# Fitting an antibody to the protein component of ribonuclease P

Let us begin with an arginine. It sat in a loop of our target, the ribonuclease P protein component from a Rhodospirillaceae bacterium, where both the heavy and light chains of an antibody Fv reached it. Every structure and binding outcome that follows came from prediction, and none was measured.

Here was the target: MPQTALISVLKKRSEFTAVSAVRKRFVTPGFIMQIAPRDPSLTPPIAYGLTTSKKMVSNLAVDRNRARRRLRALVQEYLPALGAPHTNYVFLARKEILSLPHATLRQDLEKAIQRLKL

And here was the starting antibody: VH: EVQLVESGGGLVQPGGSLRLSCAASGFTFSDKEMNWVRQAPGKGLEWVGFIRSKDLGYTTEYSTSVKGRFTISRDNSKNTLYLQMNSLRAEDTAVYYCARFPSNDDDDFWGQGTLVTVSS VL: DIQMTQSPSSLSASVGDRVTITCRASSSAQGIHWYQQKPGKAPKLLIYDVFFLDSGVPSRFSGSGSGTDYTLTISSLQPEDFATYYCQQDFNIPDTFGQGTKLEIK

Computed backbone of the complex, before any changes:
Amino acid sequence: MPQTALISVLKKRSEFTAVSAVRKRFVTPGFIMQIAPRDPSLTPPIAYGLTTSKKMVSNLAVDRNRARRRLRALVQEYLPALGAPHTNYVFLARKEILSLPHATLRQDLEKAIQRLKL
Amino acid sequence: EVQLVESGGGLVQPGGSLRLSCAASGFTFSDKEMNWVRQAPGKGLEWVGFIRSKDLGYTTEYSTSVKGRFTISRDNSKNTLYLQMNSLRAEDTAVYYCARFPSNDDDDFWGQGTLVTVSS
Amino acid sequence: DIQMTQSPSSLSASVGDRVTITCRASSSAQGIHWYQQKPGKAPKLLIYDVFFLDSGVPSRFSGSGSGTDYTLTISSLQPEDFATYYCQQDFNIPDTFGQGTKLEIK
Repeated sequence: MPQTALISVLKKRSEFTAVSAVRKRFVTPGFIMQIAPRDPSLTPPIAYGLTTSKKMVSNLAVDRNRARRRLRALVQEYLPALGAPHTNYVFLARKEILSLPHATLRQDLEKAIQRLKL
Repeated sequence: EVQLVESGGGLVQPGGSLRLSCAASGFTFSDKEMNWVRQAPGKGLEWVGFIRSKDLGYTTEYSTSVKGRFTISRDNSKNTLYLQMNSLRAEDTAVYYCARFPSNDDDDFWGQGTLVTVSS
Repeated sequence: DIQMTQSPSSLSASVGDRVTITCRASSSAQGIHWYQQKPGKAPKLLIYDVFFLDSGVPSRFSGSGSGTDYTLTISSLQPEDFATYYCQQDFNIPDTFGQGTKLEIK
């Protein structure tokens, strides 16, 4: 099944800013997860965005691209089943994502979703 | 290089008004949330309020101690943050800092502060 | 409003000592930041979001905690560390600071 039928991707800067403005976040070693309400009329009911920054990851674009790739793989695999409906998610990479095992990242994502509520 | 420079502090009588300015440089001012923080002599830090970025429509929030008396505004063409203080009270006596708080993209930066003294 | 209560309010210590400063939130919070302020100067960020040392901050500083209880630790005090320390929450508006912990030379 294509994942685009189950979750949407945030693309506009204003969408990322709106999520950040809610100030609901959970910090893990490899990433920070932010959440905000998603308009209940939107389909699919879950959307996500990804951010990498020089400050939190690396001045090197190759590192930021790798961090983004690892974070996208994690989110696309697990968020459709684990994510709360009517929720926009933004994931901010940290440099530690470059070296952490995928299993550790999965456990941290599960914890973040379980503990952080709107 | 980021710089924030406050000005406009001074002595004012209770019930009076004063407008503080904060000149910003070294970053895209309109893209950033800007904060006012005050510190009474010998006391701790107290958040006064903020004004949001362009993407969030430049909306404002205030601490309960100043809401209704203070107004935060910005002139993005001049890269300047303002704090209009009305109905001043003795407990408003403080050094006032403008600040850009830390974010995923930015380090924190604070101005040097400007002293406001409210006294008869 | 989330109130932040620091302890101790003041502390005397010697160069080389390990120092712990705590910050308690009145309700569960995330995103506790730690600032250092020296006399006559603006505050400067030390630790972002509980754990993350700001650029240029020495590794002797560390942060920990979750829920309502947060700690700043200095593993071996240096002369330049004598200052006032503040925690801040930005989880709920209004933003609030702890009342401060003054760290003095013994």

Numbered sequentially along each chain, antibody residues carry the label heavy or light, and all others belong to the target. Our arginine, Arg23, formed salt bridges with heavy Glu33 and light Asp95. The site offered more positive charge at Arg13, Arg25 and Lys55, and nonpolar surface at Val27, Ile32, Met56 and Leu92.

## 1. Heavy F101P

As a result of heavy F101P, predicted affinity was neither gained nor lost. Neither the phenylalanine nor the proline at this CDR-H3 position made steady contact with the target. Proline restricts the backbone, but the loop apparently accommodated it. The starting design stayed in place.

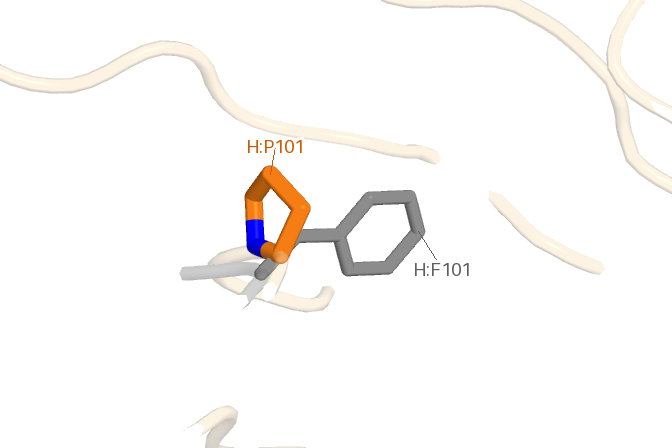
Heavy F101P, with the old side chain in gray and the new in orange; target residues, blue in other close-ups, were too distant to draw. Here and below, any dashes link polar atoms that lie close in one sampled model; the text follows the consensus of the predictions, so the two can differ.

## 2. Heavy K32Y

For heavy K32Y, binding was expected to fall. The lysine in CDR-H1 had no steady target contact, and the tyrosine only grazed Arg13.

The larger changes lay elsewhere. Heavy Ser103 lost its backbone hydrogen bond to Lys55, and heavy Asn104 lost a hydrogen bond to Ser53 and its packing against Met56. In exchange, heavy Asp105 bonded to Ser53, light Tyr48 met Lys55 and light Asp49 met Ile32. The ring may have nudged the interface into a poorer arrangement. The replacement was dropped.

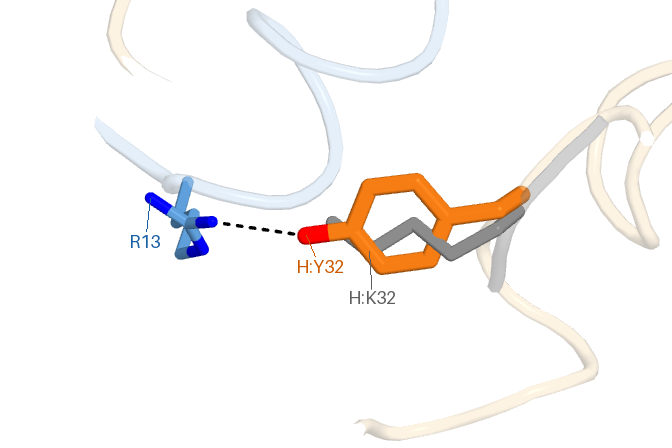
Heavy K32Y beside target Arg13, with the old binder laid onto the new pose.

## 3. Light D54E

Within the antibody, the light D54E change increased predicted affinity. The aspartate in CDR-L2 had no steady partner on the target, whereas the glutamate formed a salt bridge with Lys55. Both carry the same charge, so the likely explanation was reach: an extra methylene brought the carboxylate within range of the lysine. This variant became the best design so far.

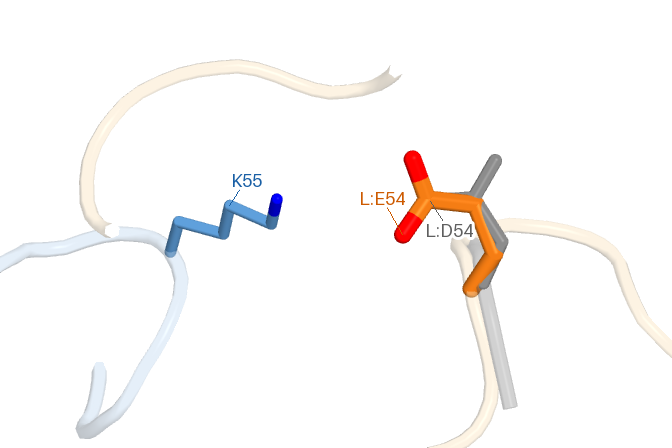
Light D54E beside target Lys55.

## 4. Heavy N104Y and light Q30E

The computed outcome of heavy N104Y with light Q30E was no change in binding. In CDR-H3, the tyrosine kept the asparagine's backbone hydrogen bond to Ser53 and its packing against Met56 and Leu92, and added Ile32. In CDR-L1, light Gln30 had rested against Arg25 and Leu116, while the glutamate merely brushed Arg25. This pair alone could not tell us whether both replacements were neutral or whether they cancelled. Neither was kept.

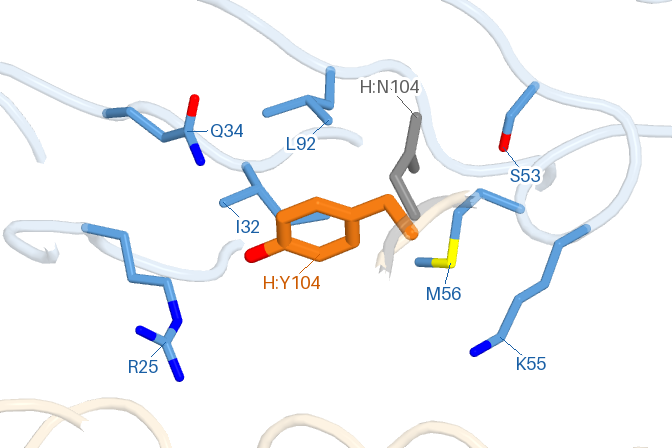
Heavy N104Y among target residues including Ile32, Ser53, Met56 and Leu92.

## 5. Heavy S103T and heavy N104Y

With heavy S103T and N104Y together, modelled affinity was neither gained nor lost. Threonine preserved the serine's hydrogen bond to Lys55, understandably for a bond made through the backbone. The tyrosine again added Ile32.

Meanwhile, light Asp49 shifted its packing from Val27 to Arg25, light Gln30 stopped resting on Arg25, and light Tyr48 came away from Met56. Contacts seemed to have been redistributed without net benefit, and the pair was set aside.

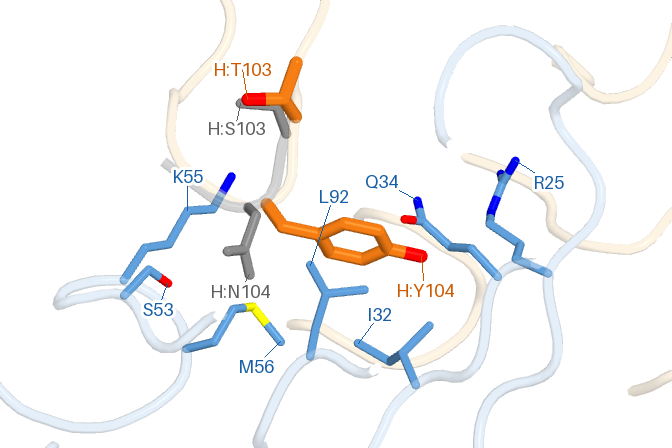
Heavy S103T and N104Y with target residues including Ile32, Lys55, Met56 and Leu92.

## 6. Heavy L56W with light Q30W, F52E and D90E

For heavy L56W combined with light Q30W, F52E and D90E, binding was expected to fall sharply. The antibody could no longer be placed reliably on the target, so we could reason only from the old contacts.

Heavy Leu56 in CDR-H2 had lain against Thr17 and Ala21, and light Gln30 against Arg25 and Leu116. Light Phe52 in CDR-L2 had covered Val27, Ile32 and Arg94. Light Asp90 in CDR-L3 had made a backbone hydrogen bond to Arg23 and a salt bridge with Arg25.

The tryptophans may have been too bulky, a carboxylate beside Val27 and Ile32 costly to bury, or the longer acid misaligned with Arg25. No single replacement could be blamed, and all were discarded.

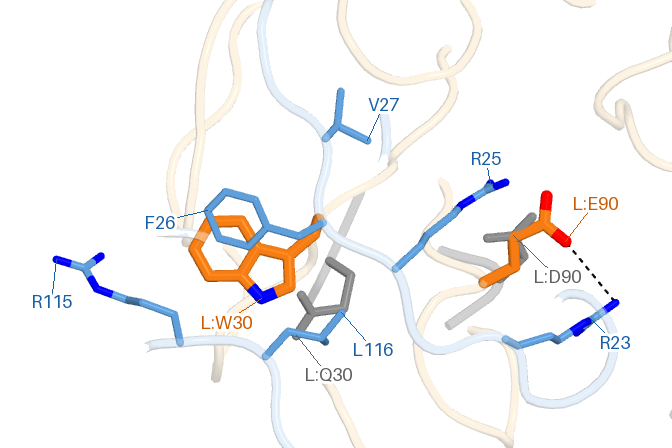
Light Q30W and D90E with target residues including Arg23, Arg25 and Leu116.

## 7. Light Q30E

On its own, light Q30E did not alter predicted affinity. The glutamine's packing against Arg25 and Leu116 gave way to glutamate packing against Phe26. You might expect an acid to help on so basic a surface, but this one formed no salt bridge. The glutamine stayed.

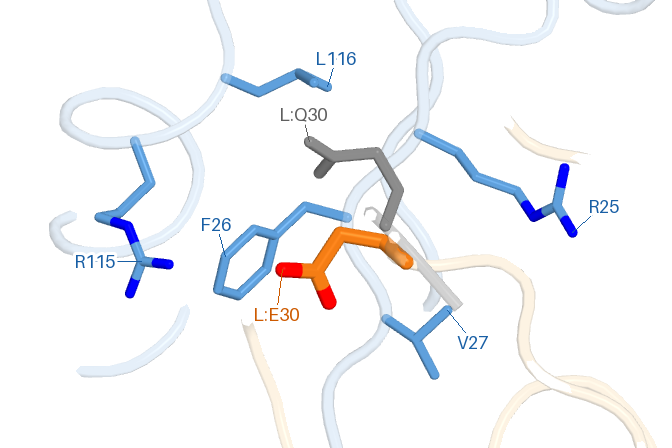
Light Q30E near target Arg25, Phe26 and Leu116.

## 8. Heavy N104Y

The predicted outcome of heavy N104Y alone was no change in engagement of the target. The ring reached Ile32 while preserving the contacts with Ser53, Met56 and Leu92. Elsewhere, heavy Asp55 gained packing against Ser14, but light Tyr48 lost Met56 and light Asp49 lost Val27. An aromatic ring suits a nonpolar patch, yet those losses may have offset its benefit. The best design so far still carried only light D54E.

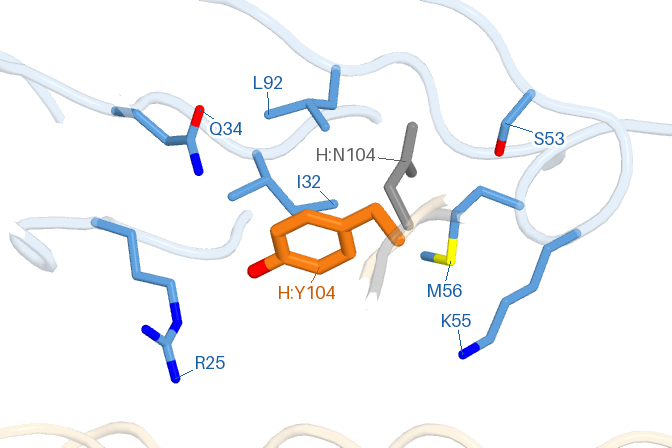
Heavy N104Y with target Ile32, Ser53, Met56, Leu92 and their neighbors.

## 9. Light Y48A

As a result of light Y48A, computed affinity was neither gained nor lost. This framework tyrosine had leaned on Met56, and the alanine made no steady target contact. Removing a whole ring without penalty suggested that the contact contributed little. The variant was not carried forward.

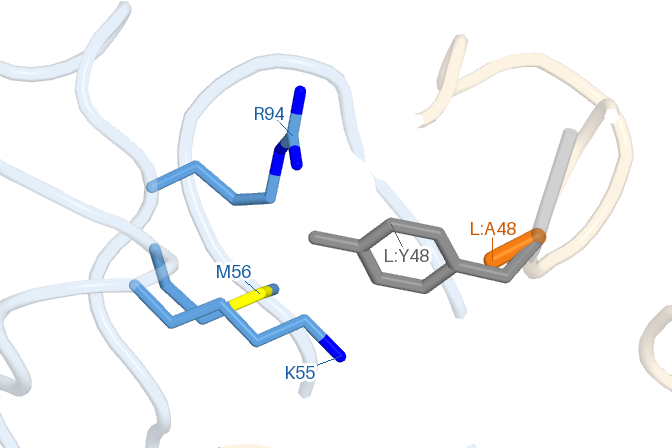
Light Y48A near target Lys55, Met56 and Arg94.

## 10. Light F51I

For light F51I, binding was expected to hold. Phenylalanine and isoleucine both packed against Val27 from CDR-L2, so a nonpolar side chain seemed sufficient here, with or without a ring. The phenylalanine remained.

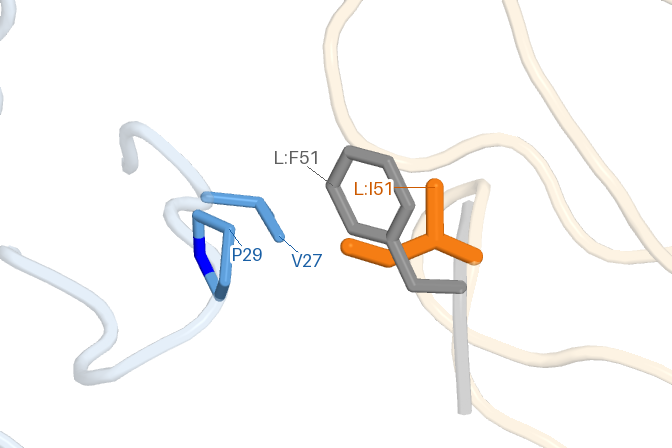
Light F51I beside target Val27 and Pro29.

## 11. Heavy D107T and light D95E

Together, heavy D107T and light D95E did not alter modelled affinity. In CDR-L3, the longer acid preserved the salt bridge with Arg23. In CDR-H3, the threonine gave up the aspartate's salt bridge with Lys55 and scarcely reached that residue. Perhaps light Glu54 made another acid at Lys55 dispensable, though the two replacements could also have offset each other. Both aspartates stayed.

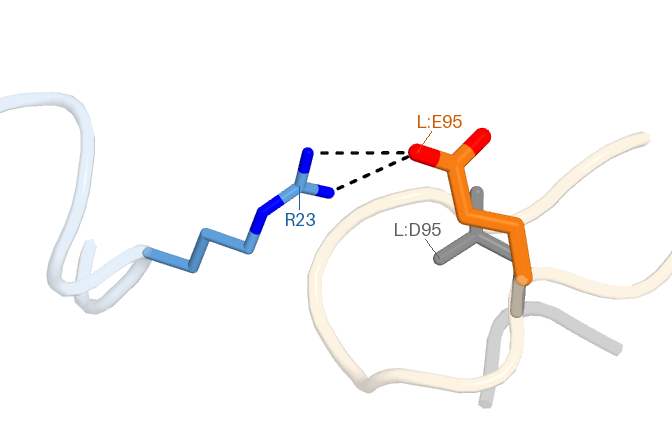
Light D95E beside target Arg23.

## 12. Heavy P102F and heavy N104Y

The outcome of heavy P102F with N104Y was an improvement in predicted binding. The tyrosine made its familiar contacts with Ile32, Ser53, Met56 and Leu92. The phenylalanine, like the proline before it, only skimmed Lys55, and light Gln30 lost its packing against Arg25.

Recall that heavy N104Y alone had been neutral in this same background. Adding heavy P102F therefore made the difference, although whether it needed the tyrosine was untested. The contacts did not explain the gain; possibly removing the proline let CDR-H3 settle more comfortably. Both replacements joined light D54E in the best design so far.

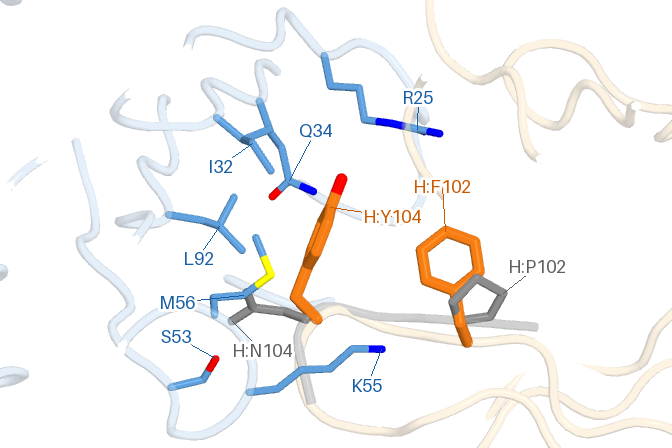
Heavy P102F and N104Y with target residues including Ile32, Lys55, Met56 and Leu92.

## 13. Light D49Q and light I93V

As a result of light D49Q and I93V, predicted affinity declined. Light Asp49 in CDR-L2 had formed a salt bridge with Arg25 and packed against Val27. The glutamine hydrogen-bonded to Arg25 and lay against it, but offered no charge. In CDR-L3, the shorter valine kept only a glancing contact with Arg23, where the isoleucine had packed.

Each replacement thus gave something up at an arginine, and either or both could have caused the loss. Neither was kept.

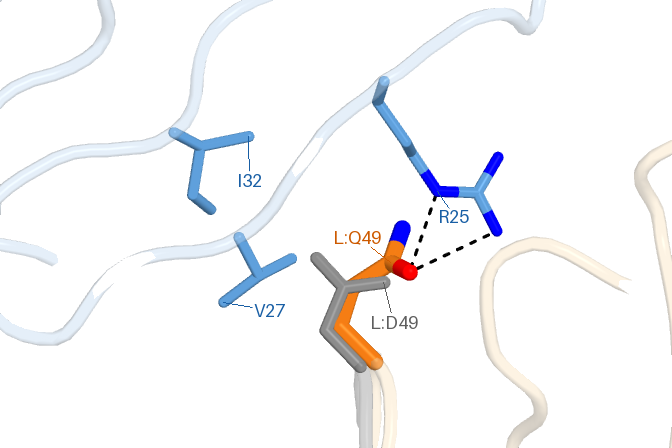
Light D49Q with target Arg25, Val27 and Ile32.

## 14. Light Q30E and light G31S

For light Q30E with G31S, binding was expected to hold. Glutamine and glutamate alike only brushed Arg25 and Phe26. The serine just reached Arg25, where the glycine had made no steady contact. This stretch of CDR-L1 appeared too peripheral for such modest changes to matter, and the best design so far stood.

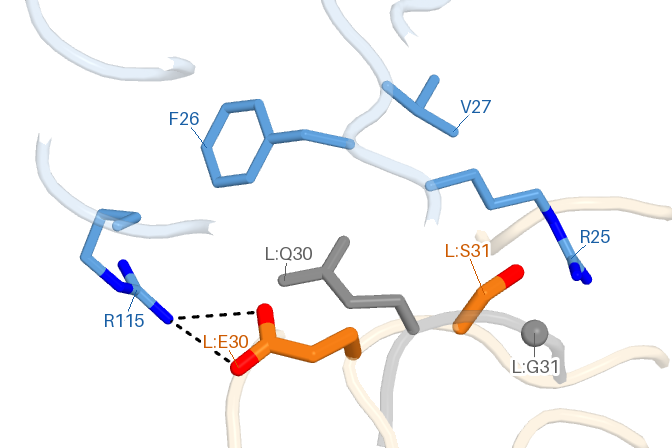
Light Q30E and G31S near target Arg25, Phe26, Val27 and Arg115.

## 15. Heavy F50H and S103T with light F52L and N92D

Combining heavy F50H and S103T with light F52L and N92D increased predicted affinity. Heavy position 50 in CDR-H2 and light position 92 in CDR-L3 grazed Arg23 both before and after. Heavy Thr103 kept the backbone hydrogen bond to Lys55. Light Phe52 had packed against Val27 and Arg94, whereas the leucine made only faint contact with those residues, Ile32 and Met56. Elsewhere, heavy Leu56 lost its packing against Ala21, as did light Tyr48 against Met56.

These contacts offered no clear reason for the gain. The new aspartate might have attracted Arg23 from a distance, but none of the replacements was tested alone. All four were kept.

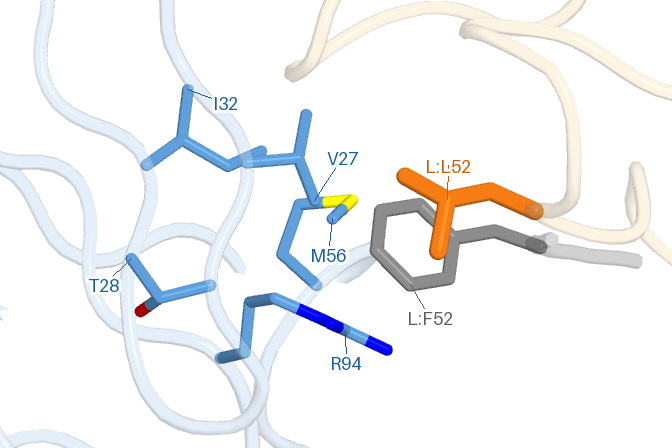
Light F52L with target Val27, Thr28, Ile32, Met56 and Arg94.

## What this target wanted from a binder

That last variant was the best overall, and was predicted to bind far better than the start. It carried heavy F50H, P102F, S103T and N104Y, with light F52L, D54E and N92D.

Here was its sequence: VH: EVQLVESGGGLVQPGGSLRLSCAASGFTFSDKEMNWVRQAPGKGLEWVGHIRSKDLGYTTEYSTSVKGRFTISRDNSKNTLYLQMNSLRAEDTAVYYCARFFTYDDDDFWGQGTLVTVSS VL: DIQMTQSPSSLSASVGDRVTITCRASSSAQGIHWYQQKPGKAPKLLIYDVFLLESGVPSRFSGSGSGTDYTLTISSLQPEDFATYYCQQDFDIPDTFGQGTKLEIK

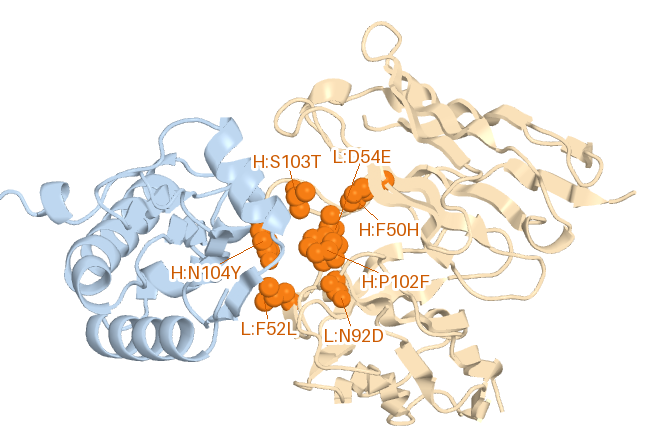
The whole final complex, with the target in pale blue, the binder in pale orange and the side chains that differed from the start as orange spheres.

So what should you take away? The predictions favored acids placed within reach of the target's basic residues. Heavy Asp31 and Asp55 paired with Arg13, light Asp95 with Arg23, and light Asp49 and Asp90 with Arg25. Lys55 was met by heavy Asp107 and by light Glu54, where the longer acid gave the only gain from a lone replacement.

They also favored a CDR-H3 that hydrogen-bonded through the backbone, with heavy Thr103 and Asp106 at Lys55 and heavy Tyr104 at Ser53. That tyrosine covered Ile32, Met56 and Leu92 and, in the final model, bonded to Arg25, but it featured in a gain only alongside heavy Phe102. Nonpolar side chains completed the interface: heavy Leu56 on Thr17 and Ala18, light Phe91 on Lys24, light Ile93 on Arg23, and light Phe51 on Val27, where isoleucine served equally well.

The predictions argued against tyrosine at heavy position 32, against neutralizing light Asp49 while shortening light Ile93, and most strongly against introducing tryptophans at heavy 56 and light 30 together with glutamates at light 52 and 90. Glutamate at light 30 brought no predicted benefit, so even on this basic surface, the value of a negative charge depended on where it sat.